User: The target is a thioredoxin family protein from Microbacteriaceae.

Target sequence: MATIELLHIAGCPNSELTLVRLQRAVDNAMPSNTLITSTVVDSAETAAQVPFAGSPTILVDGVDLFPTDGRTTDLACRIYHTPNGPAGSPTQQQIEAALAAHG

Starting binder: SDEEKKQLVEILFDESEYFVKYLKKQGMSEEEVMKILTKMLKASINNVSASFGVNFSKDELKKIYKEYVKRMMKVYKNN

Predicted structure:
């Protein structure tokens, strides 16, 4: 069973949007008993302890679902490449495709 | 390109405004919030530069930081 984790900064609408999209993608692409853990990154100490690449970061089995050169040990915002240009969240379809390729 | 850089910066500024509001609701002072936000912007620019393969010049960064501080302080005071 894959371990899915959302790393995010509190109070950010893109984190909430990403969680919704991730839940939908997991429902479509993963076993029905797959759980998503949400982890707030609230300090440089927390950011240094996880493979955080800015908010939001999606991990599957501890590995960034969207590999990047942007690993950080500080609080940071993340911008994703999407078919419609730069955005603060990946699309649901991007998440589904990445999950399928992982598994 | 300059247009791509502008898009990226605007996304970072917009996301930072929500975080300013959040930190103020948690009881943080303007000084504490601005210290956190300034550090976060530096880390965010480094992350975005690596991810998008763009480079910001020293003069560009000075302008960006100046505008960021002005905008986030305004958000703090108005919320």
């Amino acid at each position: 069973m894959a371990t899915i984790e959302l790393l995010h900064i509190a109070g950010c609408p893109n984190s909430e949007l990403t969680l919704v999209r991730l839940q939908r993608a997991v429902d479509n692409a993963m076993p029905s008993n797959t759980l998503i853990t949400s982890t707030v990154v609230d300090s440089a100490e927390t950011a240094a302890q996880v493979p955080f690449a800015g908010s939001p970061t999606i991990l599957v089995d501890g590995v960034d679902l969207f590999p990047t050169d942007g690993r950080t040990t500080d609080l940071a915002c993340r911008i994703y490449h999407t078919p419609n240009g730069p955005a603060g969240s990946p699309t649901q379809q991007q998440i589904e495709a990445a999950l399928a390729a992982h598994g | 390109s300059d247009e791509e850089k502008k898009q990226l910066v605007e996304i970072l500024f917009d996301e930072s405004e929500y975080f300013v509001k959040y930190l103020k609701k948690q009881g943080m002072s303007e000084e504490e919030v601005m210290k956190i936000l300034t550090k976060m912007l530096k880390a965010s620019i480094n992350n975005v530069s690596a991810s998008f393969g763009v480079n910001f010049s020293k003069d560009e960064l000075k302008k960006i930081y100046k505008e960021y501080v002005k905008r986030m302080m305004k958000v703090y005071k108005n919320n």

Model: All structures and outcomes here come from computation, not from experiment.

User: What happens with the binder mutant Ile11Val+Ser44Ala?

Model: Ile11, in the first helix, rests on the target's Ile79 and Pro86, while Ser44, in the second, hydrogen-bonds to its Cys77 backbone. The predicted loss is large, and no reliable pose emerges. Valine is shorter and alanine lacks the bonding hydroxyl, so either swap could be responsible.

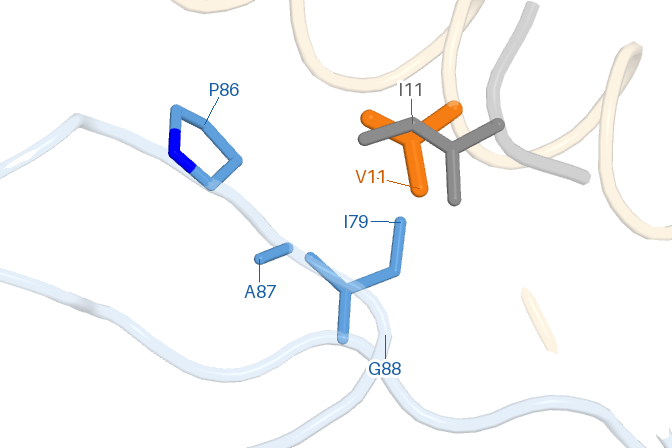
Ile11Val is shown with the old side chain gray, the new one orange and target residues, including Ile79 and Pro86, blue. Only one of the repeated predictions is pictured each time, with dashes for its possible hydrogen bonds; some don't hold up in repeat predictions, and the text doesn't count them.

User: What about Phe19Glu, in the first helix?

Model: Phe19 lies against the target's Ile9 and Leu75. The modelled interface holds about level. Glutamate only grazes target Ile9, Ala10 and Gly11, and the contacts don't explain why the ring is so little missed. The starting binder remains the current lead.

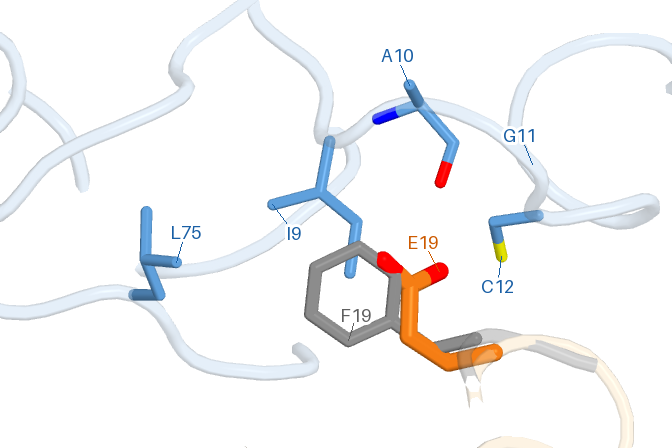
Phe19Glu appears beside target Ile9, Ala10, Gly11 and Leu75.

User: And Ala50Gly, in the second helix?

Model: Ala50 touches the target's Asp69. The prediction is essentially unchanged, so alanine stays. Glycine makes no lasting contact, suggesting that the methyl group contributes little.

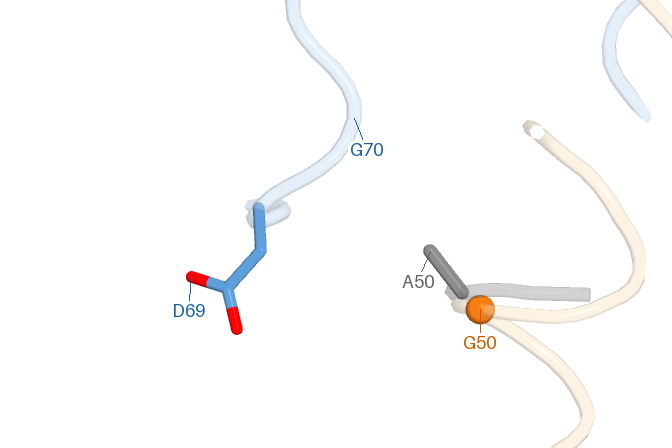
Ala50Gly is drawn with target Asp69 and Gly70.

User: How does Glu15Gly+Ser44Asp fare?

Model: Glu15 hydrogen-bonds to the target's Asn14 and leans on Cys77, whose backbone is the partner of binder Ser44. The modelled interface deteriorates sharply. Asp44 keeps that backbone bond and touches target Ala76 and Cys77, but Gly15 has no steady contact, and binder Asn47 loses its bond to target Ala53. Lost contacts, a helix loosened by glycine or a poorly accommodated charge could each contribute.

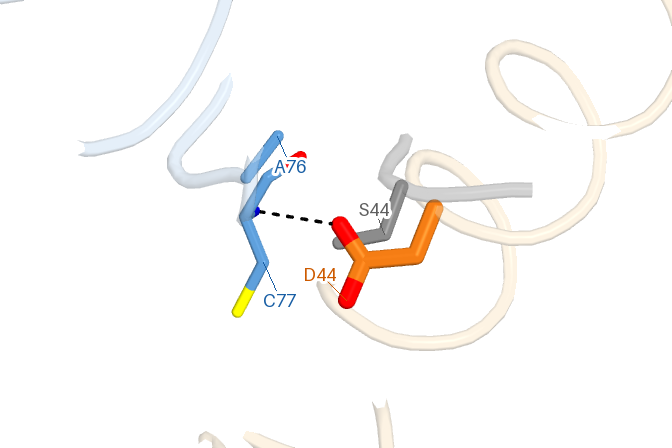
Ser44Asp is shown with target Ala76 and Cys77.

User: What does Ala43Leu+Phe52Val do?

Model: Both are in the second helix: Ala43 skims the target loop around Asp74, and Phe52 nestles against target Ile79, His81 and Pro86. A large loss is predicted. Leu43 reaches Asp74, but Val52 retains only Ile79, and binder Ser51 loses its backbone bond to His81. Despite some new contacts elsewhere, the missing ring probably leaves a gap, though this mutant doesn't separate the swaps.

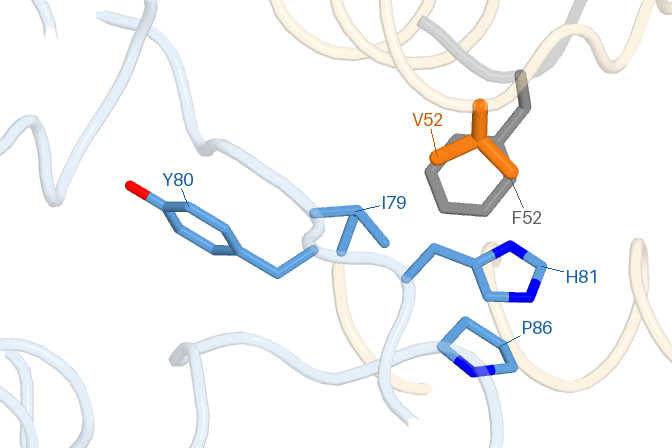
Phe52Val appears among target Ile79, Tyr80, His81 and Pro86.

User: And Phe52Tyr?

Model: This alters the same ring, on target Ile79, His81 and Pro86, and the modelled interface deteriorates. Tyrosine keeps those contacts and hydrogen-bonds to the target's Tyr80 backbone, while binder Asn47 gains a bond to target Gly70. Perhaps stripping water from the hydroxyl costs more than the bonds repay.

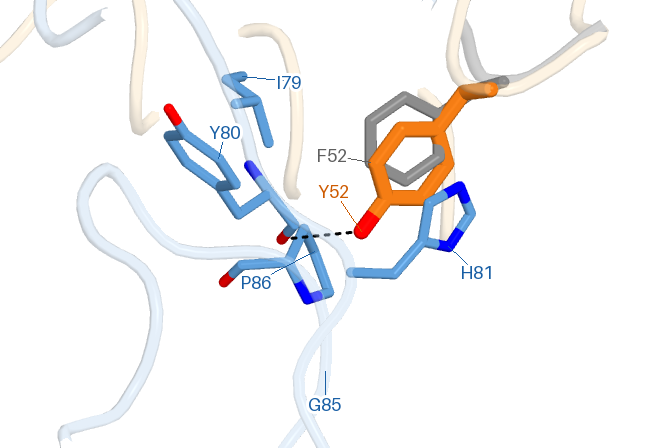
Phe52Tyr is drawn with target Ile79, Tyr80, His81 and Pro86.

User: What comes of Tyr22Lys+Ala50Lys?

Model: Tyr22, in the first helix, covers the target's Ala10 and Gly11, and Ala50 meets its Asp69. The result is a predicted loss. Lys22 bonds to the Ala10 backbone but gives up Gly11, Lys50 still meets Asp69, and binder Phe19 slips off target Leu75. A flat ring at position 22 may cover those small loop residues better than a flexible chain.

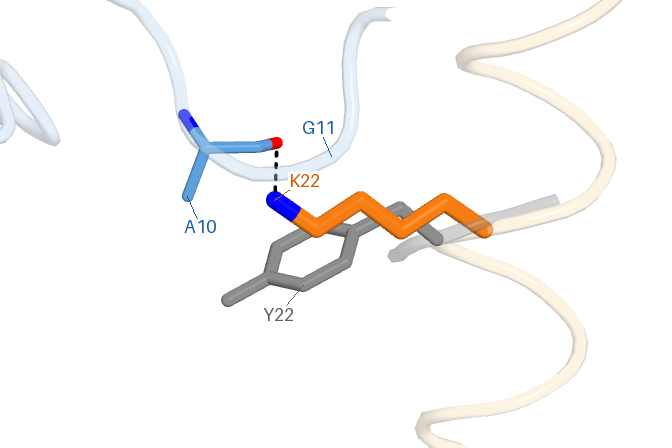
Tyr22Lys is shown beside target Ala10 and Gly11.

User: What about Asn47Leu?

Model: Asn47, in the second helix, hydrogen-bonds to the target's Ala53 backbone and touches its Gly70. The modelled interface improves, making this mutant the current lead. Leucine gives up the bond and settles against target Gly70 and Thr72, so nonpolar packing seems more valuable here.

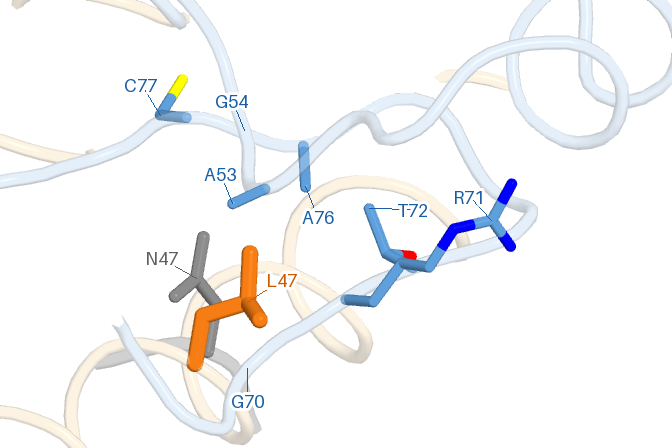
Asn47Leu appears with target Ala53, Gly70, Arg71 and Thr72.

User: How does Tyr18His+Ala43Tyr turn out?

Model: Tyr18, in the first helix, rests on the target's Pro13, while Ala43 only brushes the loop around its Asp74. There is a predicted gain, and both swaps join the current lead. His18 stays on Pro13, and Tyr43 lies against Asp74. Fuller coverage of that loop could help, but neither swap can be credited alone.

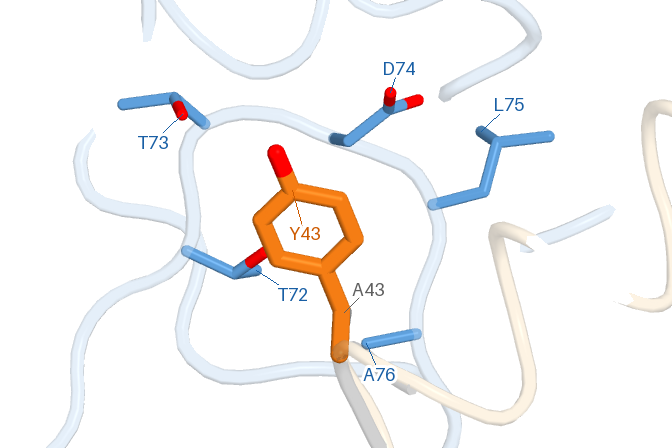
Ala43Tyr is drawn along the target loop from Thr72 to Ala76.

User: And Tyr22Phe+Phe52Tyr?

Model: Tyr22 covers target Ala10 and Gly11, and Phe52 meets target Ile79, His81 and Pro86. The modelled interface deteriorates. Both rings keep their partners, Tyr52 again bonds to the target's Tyr80 backbone, and binder Ser51 adds a bond to His81. Since Phe52Tyr alone also gives a predicted loss, its hydroxyl is the likelier cause.

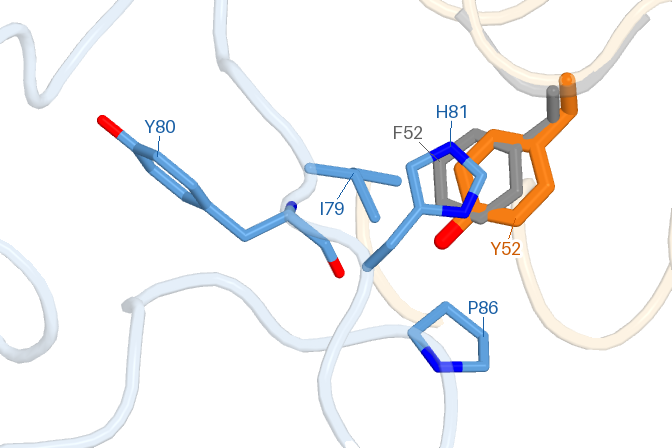
Phe52Tyr is shown among target Ile79, Tyr80, His81 and Pro86.

User: What does Gln7Glu do?

Model: Gln7, early in the first helix, touches the target's Pro86. Neither a gain nor a loss is predicted, and glutamine stays. The similarly shaped glutamate makes the same contact, so charge seems to matter little here.

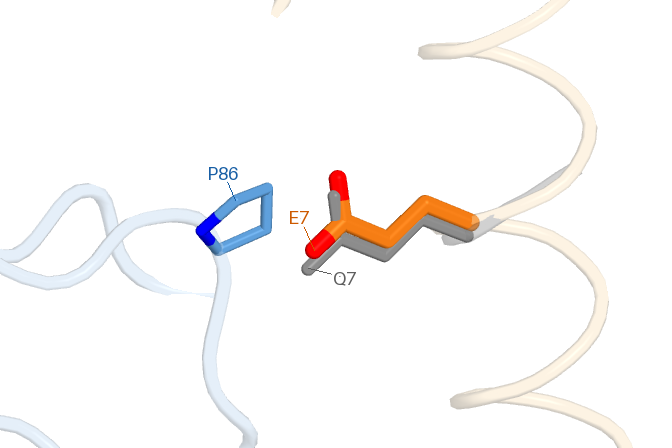
Gln7Glu appears next to target Pro86.

User: What about Phe19Glu on the current lead?

Model: Phe19 still spans the target's Ile9 and Leu75. This time there is a predicted loss. Glutamate merely skims target Ile9 through Cys12, so lost hydrophobic packing is a plausible cause, although the contacts don't explain why the starting binder tolerates the same swap.

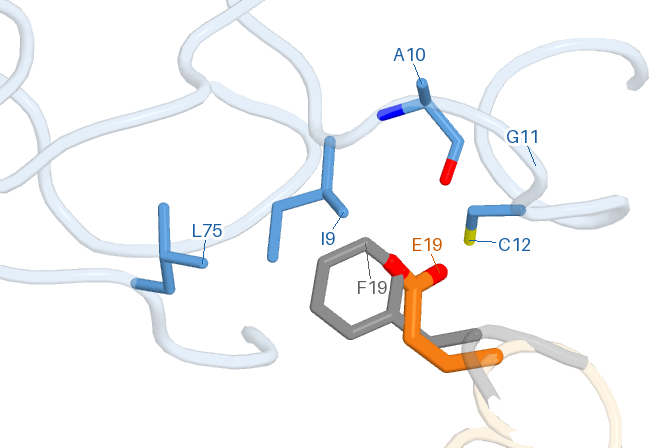
Phe19Glu is drawn with target Ile9 through Cys12 and Leu75.

User: How does Leu8Ser+Ile36Leu fare?

Model: Leu8, in the first helix, presses on the target's Ile79 and Pro86, while Ile36, in the second, hardly reaches its Leu75. The modelled interface deteriorates severely, and the binder cannot be placed with confidence. A small polar serine probably suits that hydrophobic patch poorly, though Leu36 may contribute.

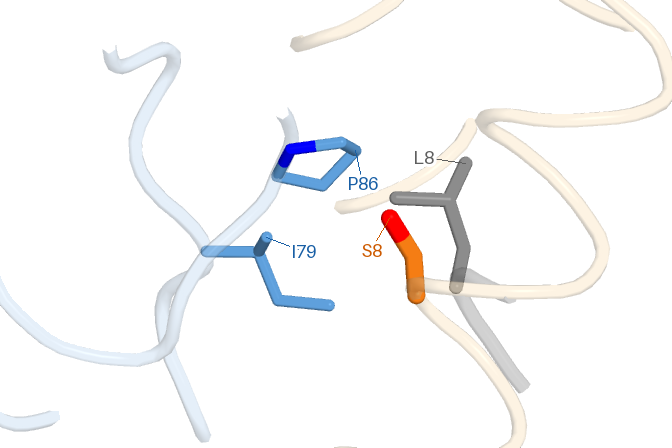
Leu8Ser is overlaid on the earlier design's pose beside target Ile79 and Pro86.

User: And Tyr43Asn+Leu47Phe?

Model: Tyr43 rests on target Asp74, and Leu47 now lies along target Gly70, Arg71 and Thr72. This mutant brings a large predicted loss. Asn43 bonds to the target's Leu75 backbone, and Phe47 keeps leucine's partners while adding target Ala76. The contacts alone don't account for the result, but the ring may be too bulky or asparagine too polar.

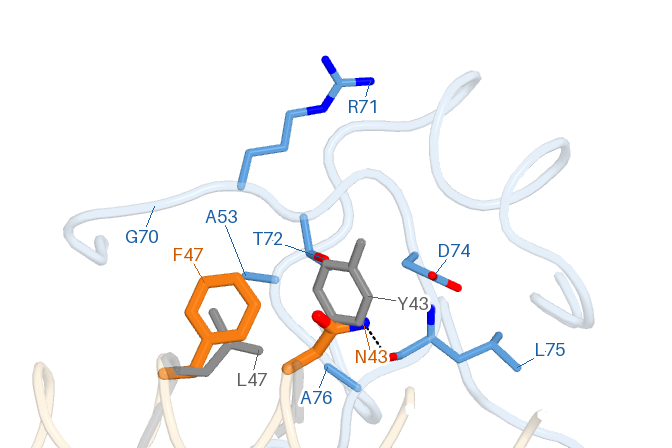
Tyr43Asn+Leu47Phe is shown with target Gly70, Thr72, Asp74, Leu75 and Ala76.

User: What comes of Glu4Leu+Ala50Lys?

Model: In the current lead, neither Glu4, near the start of the first helix, nor Ala50 has a steady target contact. The modelled interface improves, and both swaps are carried forward. Leu4 grazes target Pro86, Lys50 has no lasting partner, and binder Ser51 gains a hydrogen bond to target His81. The effect may be indirect, perhaps through a more positive binder near the target's Asp69. It also hints that Lys22 is the problem in Tyr22Lys+Ala50Lys.

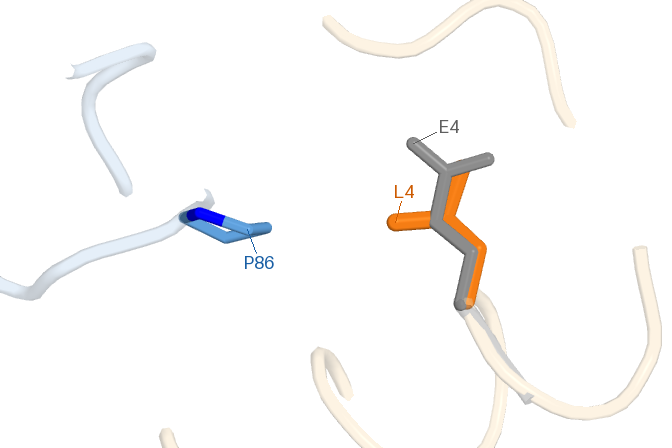
Glu4Leu appears near target Pro86.

User: What about Tyr22His+Tyr43Ala?

Model: Tyr22 covers the target's Ala10 and Gly11, and Tyr43 its Asp74. The prediction scarcely moves, so the current lead stands. Both replacements keep those contacts, though binder Leu47 loses target Arg71. Histidine seems an adequate ring at position 22, and Tyr43 looks dispensable, which cautions against crediting it with the earlier gain.

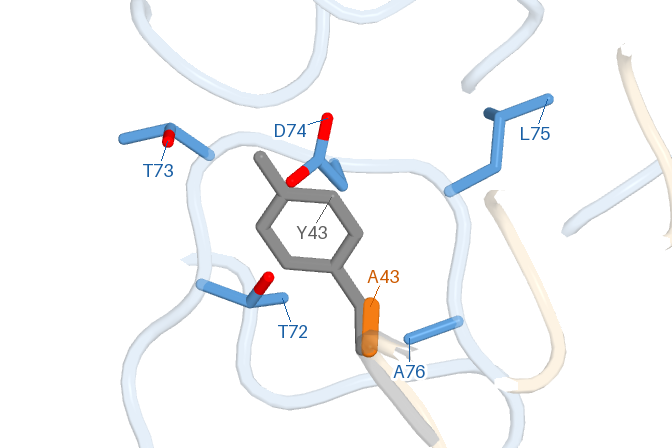
Tyr43Ala is drawn beside target Thr72 through Ala76.

User: And Tyr43Leu?

Model: This replaces the ring resting on target Asp74. The modelled interface is about as good as before, and tyrosine is kept. Leucine also meets Asp74, while binder Ser44 gains packing against target Cys77 and binder Leu47 loses target Arg71. Position 43 appears to accept a range of sizes.

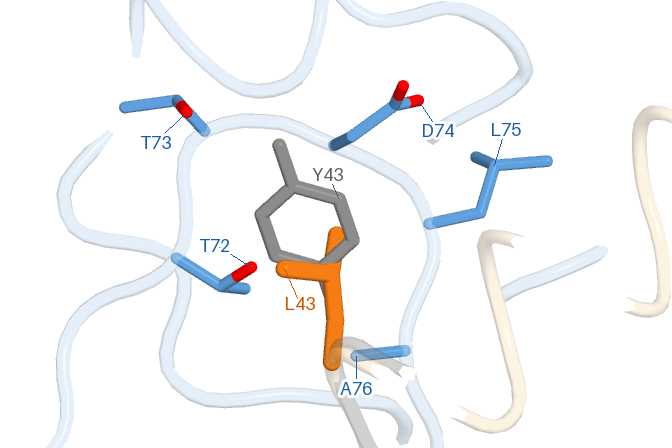
Tyr43Leu is shown with target Asp74 and its loop neighbours.

User: What does Phe19Ile do?

Model: Phe19 bridges the target's Ile9 and Leu75. No appreciable change is predicted, so the swap is not adopted. Isoleucine holds only Ile9, which may be enough nonpolar contact.

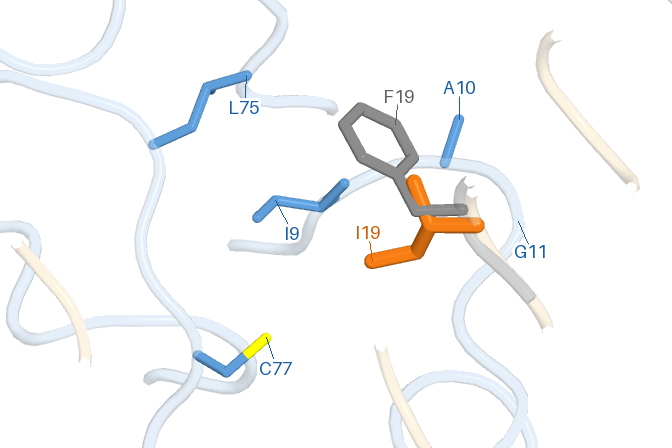
Phe19Ile appears with target Ile9, Leu75 and Cys77.

User: Which design is best overall?

Model: It is the current lead, carrying Glu4Leu+Tyr18His+Ala43Tyr+Asn47Leu+Ala50Lys, with a large predicted gain over the start and a confidently modelled interface.

Final sequence: SDELKKQLVEILFDESEHFVKYLKKQGMSEEEVMKILTKMLKYSINLVSKSFGVNFSKDELKKIYKEYVKRMMKVYKNN

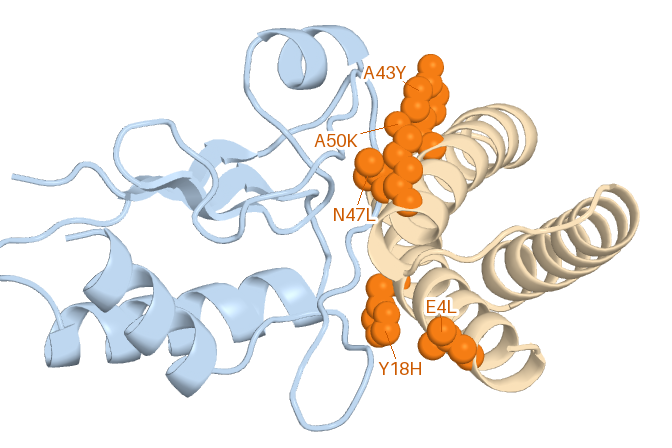
The final complex has the target in pale blue, the binder in pale orange and the side chains that differ from the start as orange spheres.

User: What does this target want from a binder?

Model: The predictions favor a hydrophobic cluster of binder Leu8, Ile11, Leu12, Val48 and Phe52 over the patch formed by target Ile79 and Pro86. They also favor keeping the hydrogen bonds from binder Glu15 and Ser44 to the target's Asn14 and Cys77 backbone, although the evidence for positions 8, 11, 15 and 44 comes from paired swaps. Binder Lys39 forms a salt bridge with target Asp74, and binder Met40 and Ser51 meet target Cys77 and His81 respectively, but no swap tests them.

Elsewhere on the binder, the preference is for leucine at 47, a hydrophobic side chain at 19 and probably a ring at 22, with more freedom at 7, 43 and 50. The predictions argue against shrinking the hydrophobic cluster, putting tyrosine at 52 or combining Asn43 with Phe47. An extra hydrogen bond is no guarantee either: several mutants add one to the target's backbone and still give a predicted loss.